Scientist: The target is a DUF6036 domain-containing protein from Gemmatimonadota, or possibly one domain of it: MTREQLEHAIRAACDVAKDTDLIIFGSQAILGEHPEAPAELRASVEVDVQPRNRPEGADAIDANLGELSLFHRTHGFYVHGVSIEAATLPRGWEDRTVPVSHPRFTRGHTGHCLESHDLAASKLFAFREKDRDFVRVLLVEGLVDPDLLEERIRLLPIDDEAEERLLRWLRITAGEL

The starting design is a 71-residue minibinder: NDDDDEEELQNKLDDLYVITLDFIDGLLMAQYHYEQGKKESDTEKTLIIFIASLIAIHISFILQVKDVLNQ

This is the structural model for those sequences.
Amino acid sequence: MTREQLEHAIRAACDVAKDTDLIIFGSQAILGEHPEAPAELRASVEVDVQPRNRPEGADAIDANLGELSLFHRTHGFYVHGVSIEAATLPRGWEDRTVPVSHPRFTRGHTGHCLESHDLAASKLFAFREKDRDFVRVLLVEGLVDPDLLEERIRLLPIDDEAEERLLRWLRITAGEL
Amino acid sequence: NDDDDEEELQNKLDDLYVITLDFIDGLLMAQYHYEQGKKESDTEKTLIIFIASLIAIHISFILQVKDVLNQ
Repeated sequence: MTREQLEHAIRAACDVAKDTDLIIFGSQAILGEHPEAPAELRASVEVDVQPRNRPEGADAIDANLGELSLFHRTHGFYVHGVSIEAATLPRGWEDRTVPVSHPRFTRGHTGHCLESHDLAASKLFAFREKDRDFVRVLLVEGLVDPDLLEERIRLLPIDDEAEERLLRWLRITAGEL
Repeated sequence: NDDDDEEELQNKLDDLYVITLDFIDGLLMAQYHYEQGKKESDTEKTLIIFIASLIAIHISFILQVKDVLNQ
């Protein structure tokens, strides 16, 4: 996706949900902190959002703007309305979000994108091959720092075994850089 | 001066671009809600797709004009 498409998603989702603020997570949240991220990090056509003030609006977003919607078929990207509770996030993530707002391009509404290290930690917890590949590119491109990412992994609400698996993966992967 | 005039034109083009996209989205949402209520005729679906295609062509033209002005 592009930064312009993220801004479009903010306008459309806020209109559907009758909210002024979105929480933005998933891979394309990277466009908040890094609007010119490499193409490998922008390959997804899905942006995951929750209305910050009206979380019940997520279903309407998904119905109107989601996968296989007319919106998706017309614009080639889609907005997945989903509860933030579906994601496992580092403690304190709310205070680190990166705002995306413009009087014209977001119609004065704000998308609150996950900060890159919180995004990376959450993706590592999902631990699918595509999630590990995404975080590897973040590390290779120098968009996340391995030491800070370790700190964010320790802030995930996960058990010690899961945490150790993620930290082991990070140590091996960062050593291969 | 000339820079202020060019910036004003660019802002107007950006406004037109955003308004056009939001108009398309309004049409798409209206069609979605109509389909949930009852089946549409093939003629209505063809017209909606045709209008969306015309708007997409205008967006492409606006983007080309913006690129020229930024040179």

How does it sit?

Colleague: All structures and binding effects here come from prediction, not laboratory measurement. The binder lays its first helix across the target. At one end, its N11, D14, D15, V18 and D22 meet the target's R11, R104, F105 and R107. Midway, L21 and D25 face the target's H8, F71 and H75. Further along, positions 28, 29 and 31 to 33 cover the target's V16, A63, N64, L70 and T74.

Scientist: How would L21R with L28K change engagement with the target?

Colleague: Predicted engagement weakens greatly, with no reliable placement of the binder. The original L21 rests on the target's H8, and L28 on its L70 and T74. Positive charges probably suit these packing sites poorly, though either edit could be responsible.

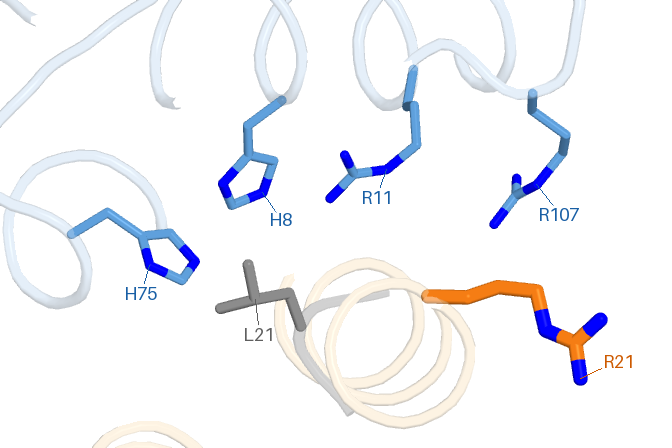
L21R near target H8, R11, H75 and R107, with the variant overlaid on the earlier pose, the old side chain gray, the new orange and target residues blue. Here and below, any dashes link polar atoms that lie close in one sampled model; a bond that most other predictions lack is treated as absent in the text.

Scientist: Do Y32Q and L63P strengthen or weaken the complex?

Colleague: They strengthen it in the prediction, making this the working design. Y32 lies against the target's A63 and N64, whereas Q32 hydrogen-bonds to the backbone of A63 and L70 and packs against S69 and L70. An amide suits exposed backbone, which may explain the gain. Position 63, in the second helix, has no lasting contact, but P63 could contribute indirectly. The binder's N11 also gains a hydrogen bond to R104, and I49 reaches L70.

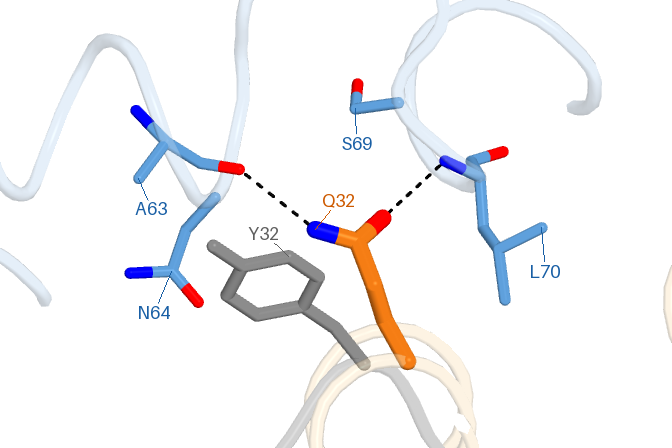
Y32Q beside target A63, N64, S69 and L70.

Scientist: What verdict would you give Y17K, M29I and T43S?

Colleague: Favourable: predicted binding rises, and all three join the working design. K17 replaces tyrosine's hydrogen bond and packing against the target's E4 with a salt bridge. I29 keeps methionine's contact with N64 but gives up V16 and L65, while position 43 stays off the interface. The charge pairing may help, but its share is unknown.

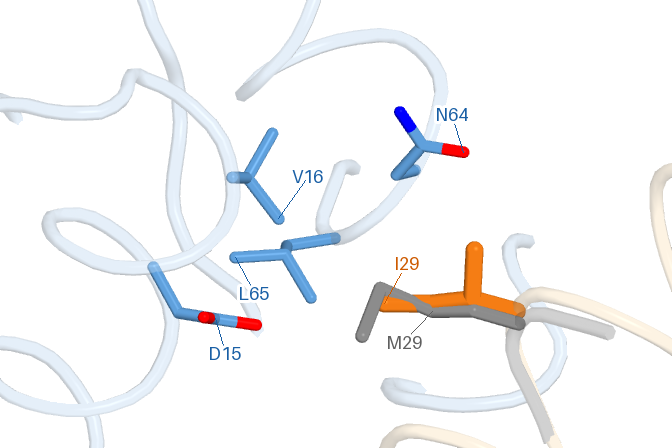
M29I with target D15, V16, N64 and L65.

Scientist: How would D22N, L28I and A56Q affect engagement?

Colleague: Modelled engagement drops sharply. D22 forms salt bridges with the target's R11 and R107, which neutral N22 only grazes. I28 adds F71 to its contacts and Q56 gains a hydrogen bond to H75, while Q32 stops packing against L70. Losing the charge is a plausible cause.

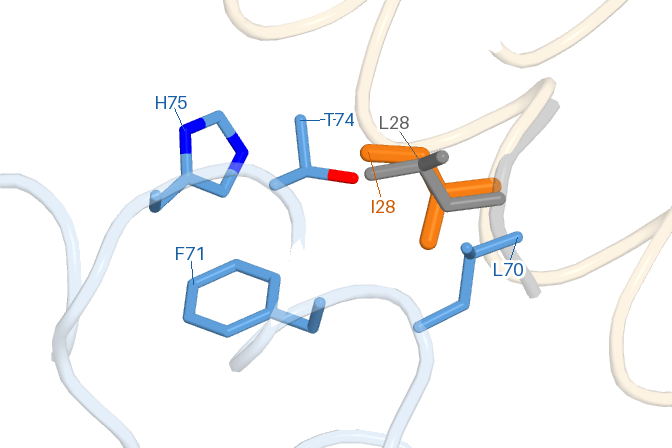
L28I among target L70, F71, T74 and H75.

Scientist: Do L28A, Q32Y and H33N make the complex stronger or weaker?

Colleague: Much weaker, as predicted here. Small A28 keeps the target's L70 but loses T74. Y32 gives up the backbone hydrogen bonds, and N33 hardly reaches N64, to which H33 hydrogen-bonds. This whole end seems to loosen, although I29 picks up V16.

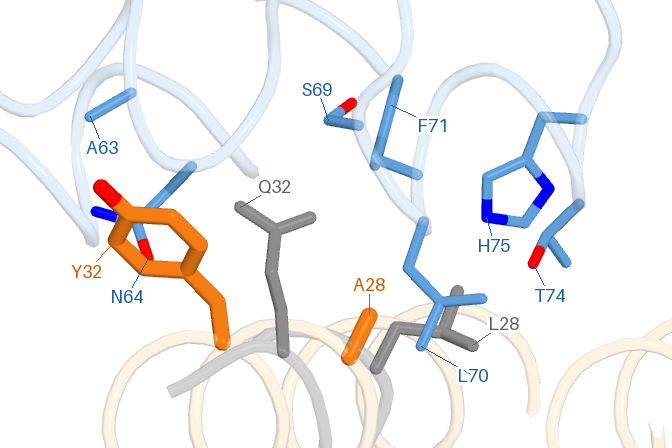
Q32Y and L28A with target A63, N64, S69, L70, F71, T74 and H75.

Scientist: Your verdict on D14N, D22S and L28F?

Colleague: Very unfavourable for predicted binding, and the pose becomes uncertain. The variant removes charge from D14, beside the target's F105, and from D22, which pairs with the arginines. Phenylalanine may also crowd L70 and T74, but these effects can't be separated.

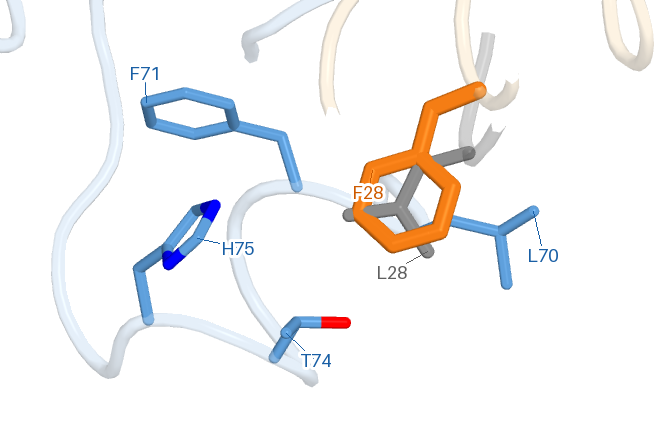
L28F facing target L70, F71, T74 and H75.

Scientist: What would D14E, D25E and I49V do to engagement?

Colleague: They weaken it greatly in the model, leaving no dependable pose. D25 hydrogen-bonds to the target's H8 and H75 and lies against F71. Glutamate keeps the charge but may overshoot those histidines. E14 also lengthens the side chain by F105, while I49 has no stable contact in the working design.

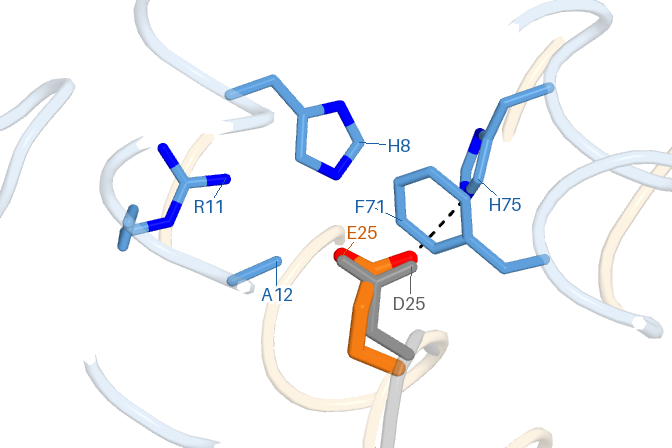
D25E near target H8, R11, A12, F71 and H75.

Scientist: Do D14A, L21K and L28A strengthen the complex or weaken it?

Colleague: The predicted complex is far weaker, with no trustworthy arrangement. The alanines shorten side chains that meet the target's F105, L70 and T74. Lysine, like arginine earlier, puts positive charge by H8 and near R11, which may be unwelcome, though neither appears alone.

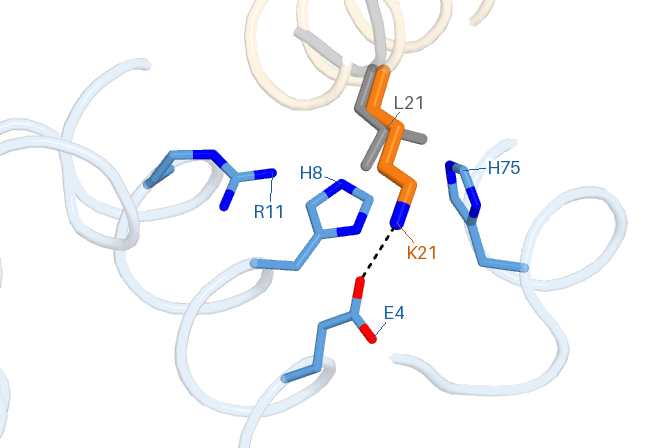
L21K near target E4, H8, R11 and H75.

Scientist: How do you judge Q32R with I49L?

Colleague: Unfavourable: computed binding goes down. R32 keeps the hydrogen bond to the target's A63 backbone but trades S69 and L70 for N64, while the binder's H33 loses its own bond to N64. Arginine may be competing with its neighbour. L49's new packing against L70 and R73 evidently doesn't make up the difference.

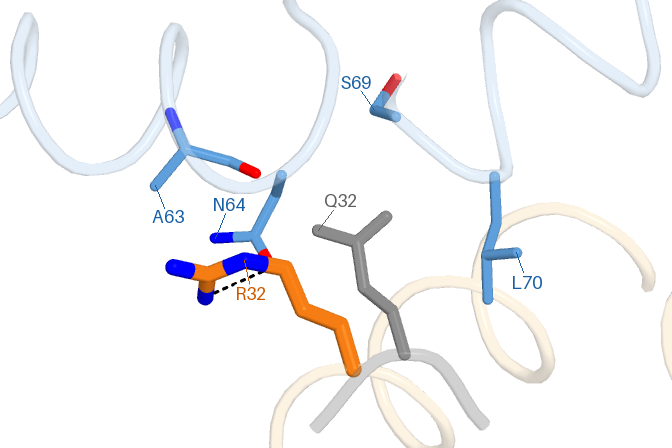
Q32R beside target A63, N64, S69 and L70.

Scientist: How would I48L and K66I change engagement?

Colleague: Predicted engagement strengthens greatly, and both enter the working design. Neither second-helix position touches the target consistently, before or after, although the binder's Q64 gains a hydrogen bond to the target's R107. The helices may settle together differently, but the contacts hardly explain so large a gain.

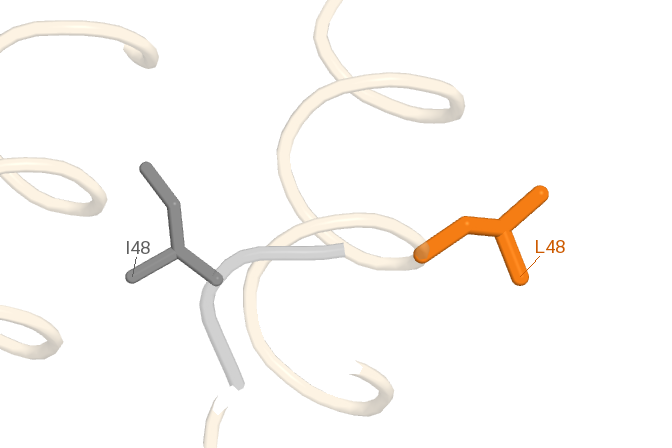
I48L, with the old binder overlaid on the new pose and no target residue close enough to draw.

Scientist: Is the complex stronger or weaker with G26A and D42P?

Colleague: Neither: the prediction is about level, so the working design stays. Position 26 in the first helix and position 42 in the loop make no sustained target contact either way. The binder's D14 picks up the target's R104 without evident benefit.

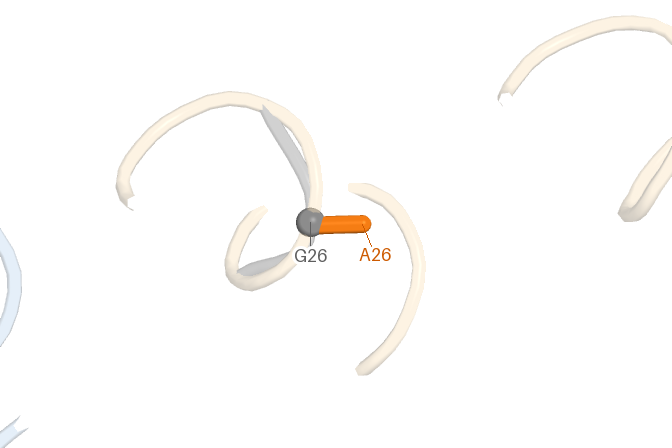
G26A, with no target residue close enough to draw.

Scientist: What is the verdict on L21Y and Q31L?

Colleague: Strongly unfavourable; expected binding falls far. Y21 reaches the target's H75 as well as H8, but L31 only brushes L70, where Q31 packs. The binder's Q64 loses its bond to R107, while I29 gains L65. Perhaps the bulky ring shifts the binder, though L31 could also be responsible.

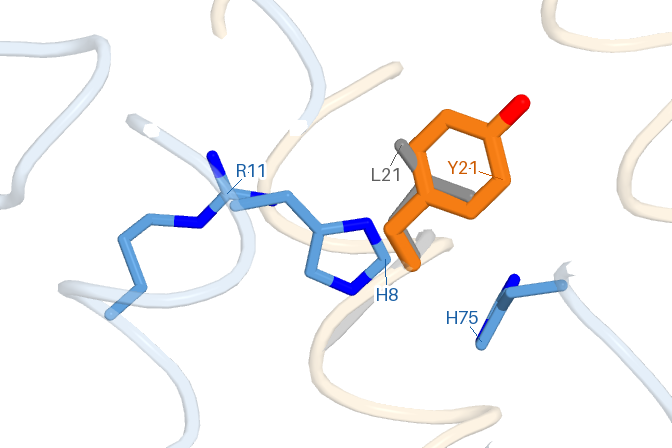
L21Y with target H8, R11 and H75.

Scientist: Would G26A, E44G and K45E alter engagement?

Colleague: Modelled engagement is essentially unchanged, and they aren't kept. None of these positions holds a target contact before or after, which may be why even reversing the charge at 45 is tolerated.

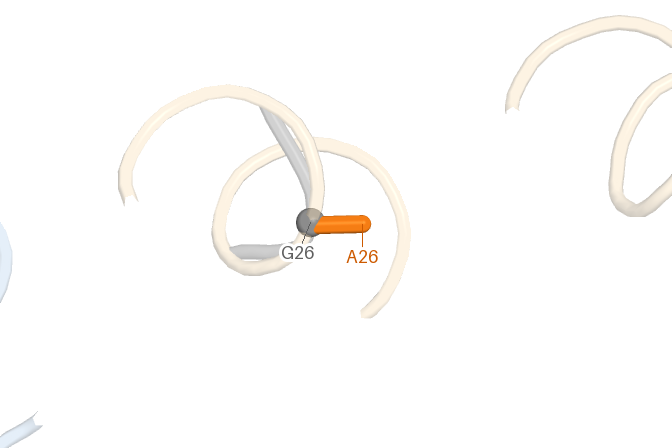
G26A in this variant, with no target residue near enough to show.

Scientist: Do N11E and I29V strengthen or weaken the complex?

Colleague: They weaken the predicted complex. Glutamate might seem a natural partner for the target's R104, yet E11 scarcely meets it, whereas N11 packs against it. The binder's D14 gains that contact. Smaller V29 still touches N64, so the clearer loss is at 11, though neither edit is isolated.

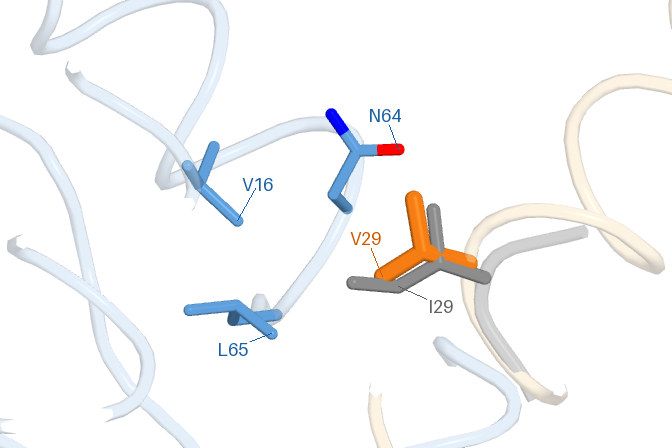
I29V with target V16, N64 and L65.

Scientist: And your verdict on I19T with D25G?

Colleague: Highly unfavourable for predicted binding, with no convincing pose. I19 only skims the target's R107, so D25G is the likelier cause. Glycine removes the side chain linking H8 and H75 and can destabilise a helix.

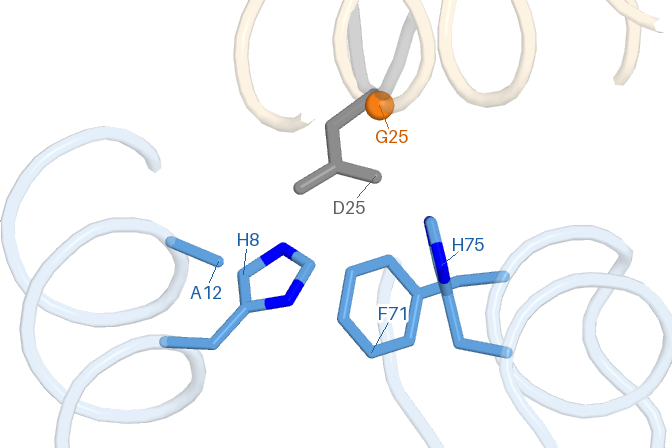
D25G near target H8, A12, F71 and H75.

Scientist: Which design comes out best overall?

Colleague: The one carrying Y17K, M29I, Y32Q, T43S, I48L, L63P and K66I: NDDDDEEELQNKLDDLKVITLDFIDGLLIAQQHYEQGKKESDSEKTLLIFIASLIAIHISFIPQVIDVLNQ

Its interface is confidently modelled, and its predicted binding far exceeds the starting design's.

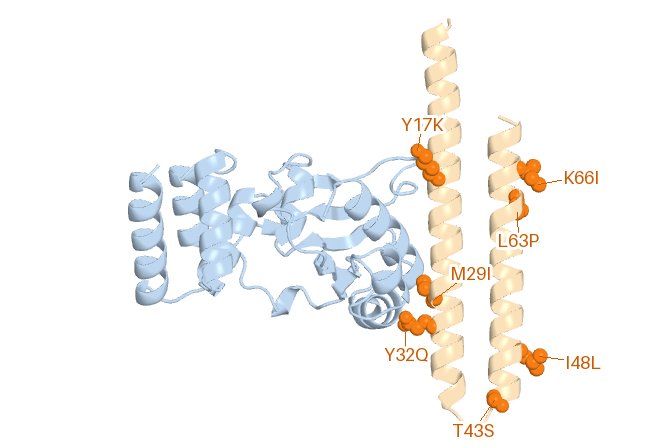
The final complex, with the target pale blue, the binder pale orange and side chains that differ from the start as orange spheres.

Scientist: So what does this target want from a binder?

Colleague: The predictions favour a helix with acids at 15 and 22 for the target's R104, R11 and R107, and a short acid at 25 between H8 and H75. They favour leucine at 21 against H8 and at 28 against L70 and T74. Glutamine at 32 bonds to the target's backbone, flanked by Q31 on L70 and by I29 and H33 on N64. N11, D14 and V18 cover R104, F105 and R11, and the binder's Q64 reaches R107.

L48 and I66 are worth keeping together despite lacking direct contacts. K17 arrives with a predicted gain, but its salt bridge isn't a steady feature of the final complex.

The predictions disfavour variants that neutralise 22, lengthen or remove the side chain at 25, replace either interface leucine, or put tyrosine or arginine at 32. Because the edits come in groups, these are leads rather than proven individual effects.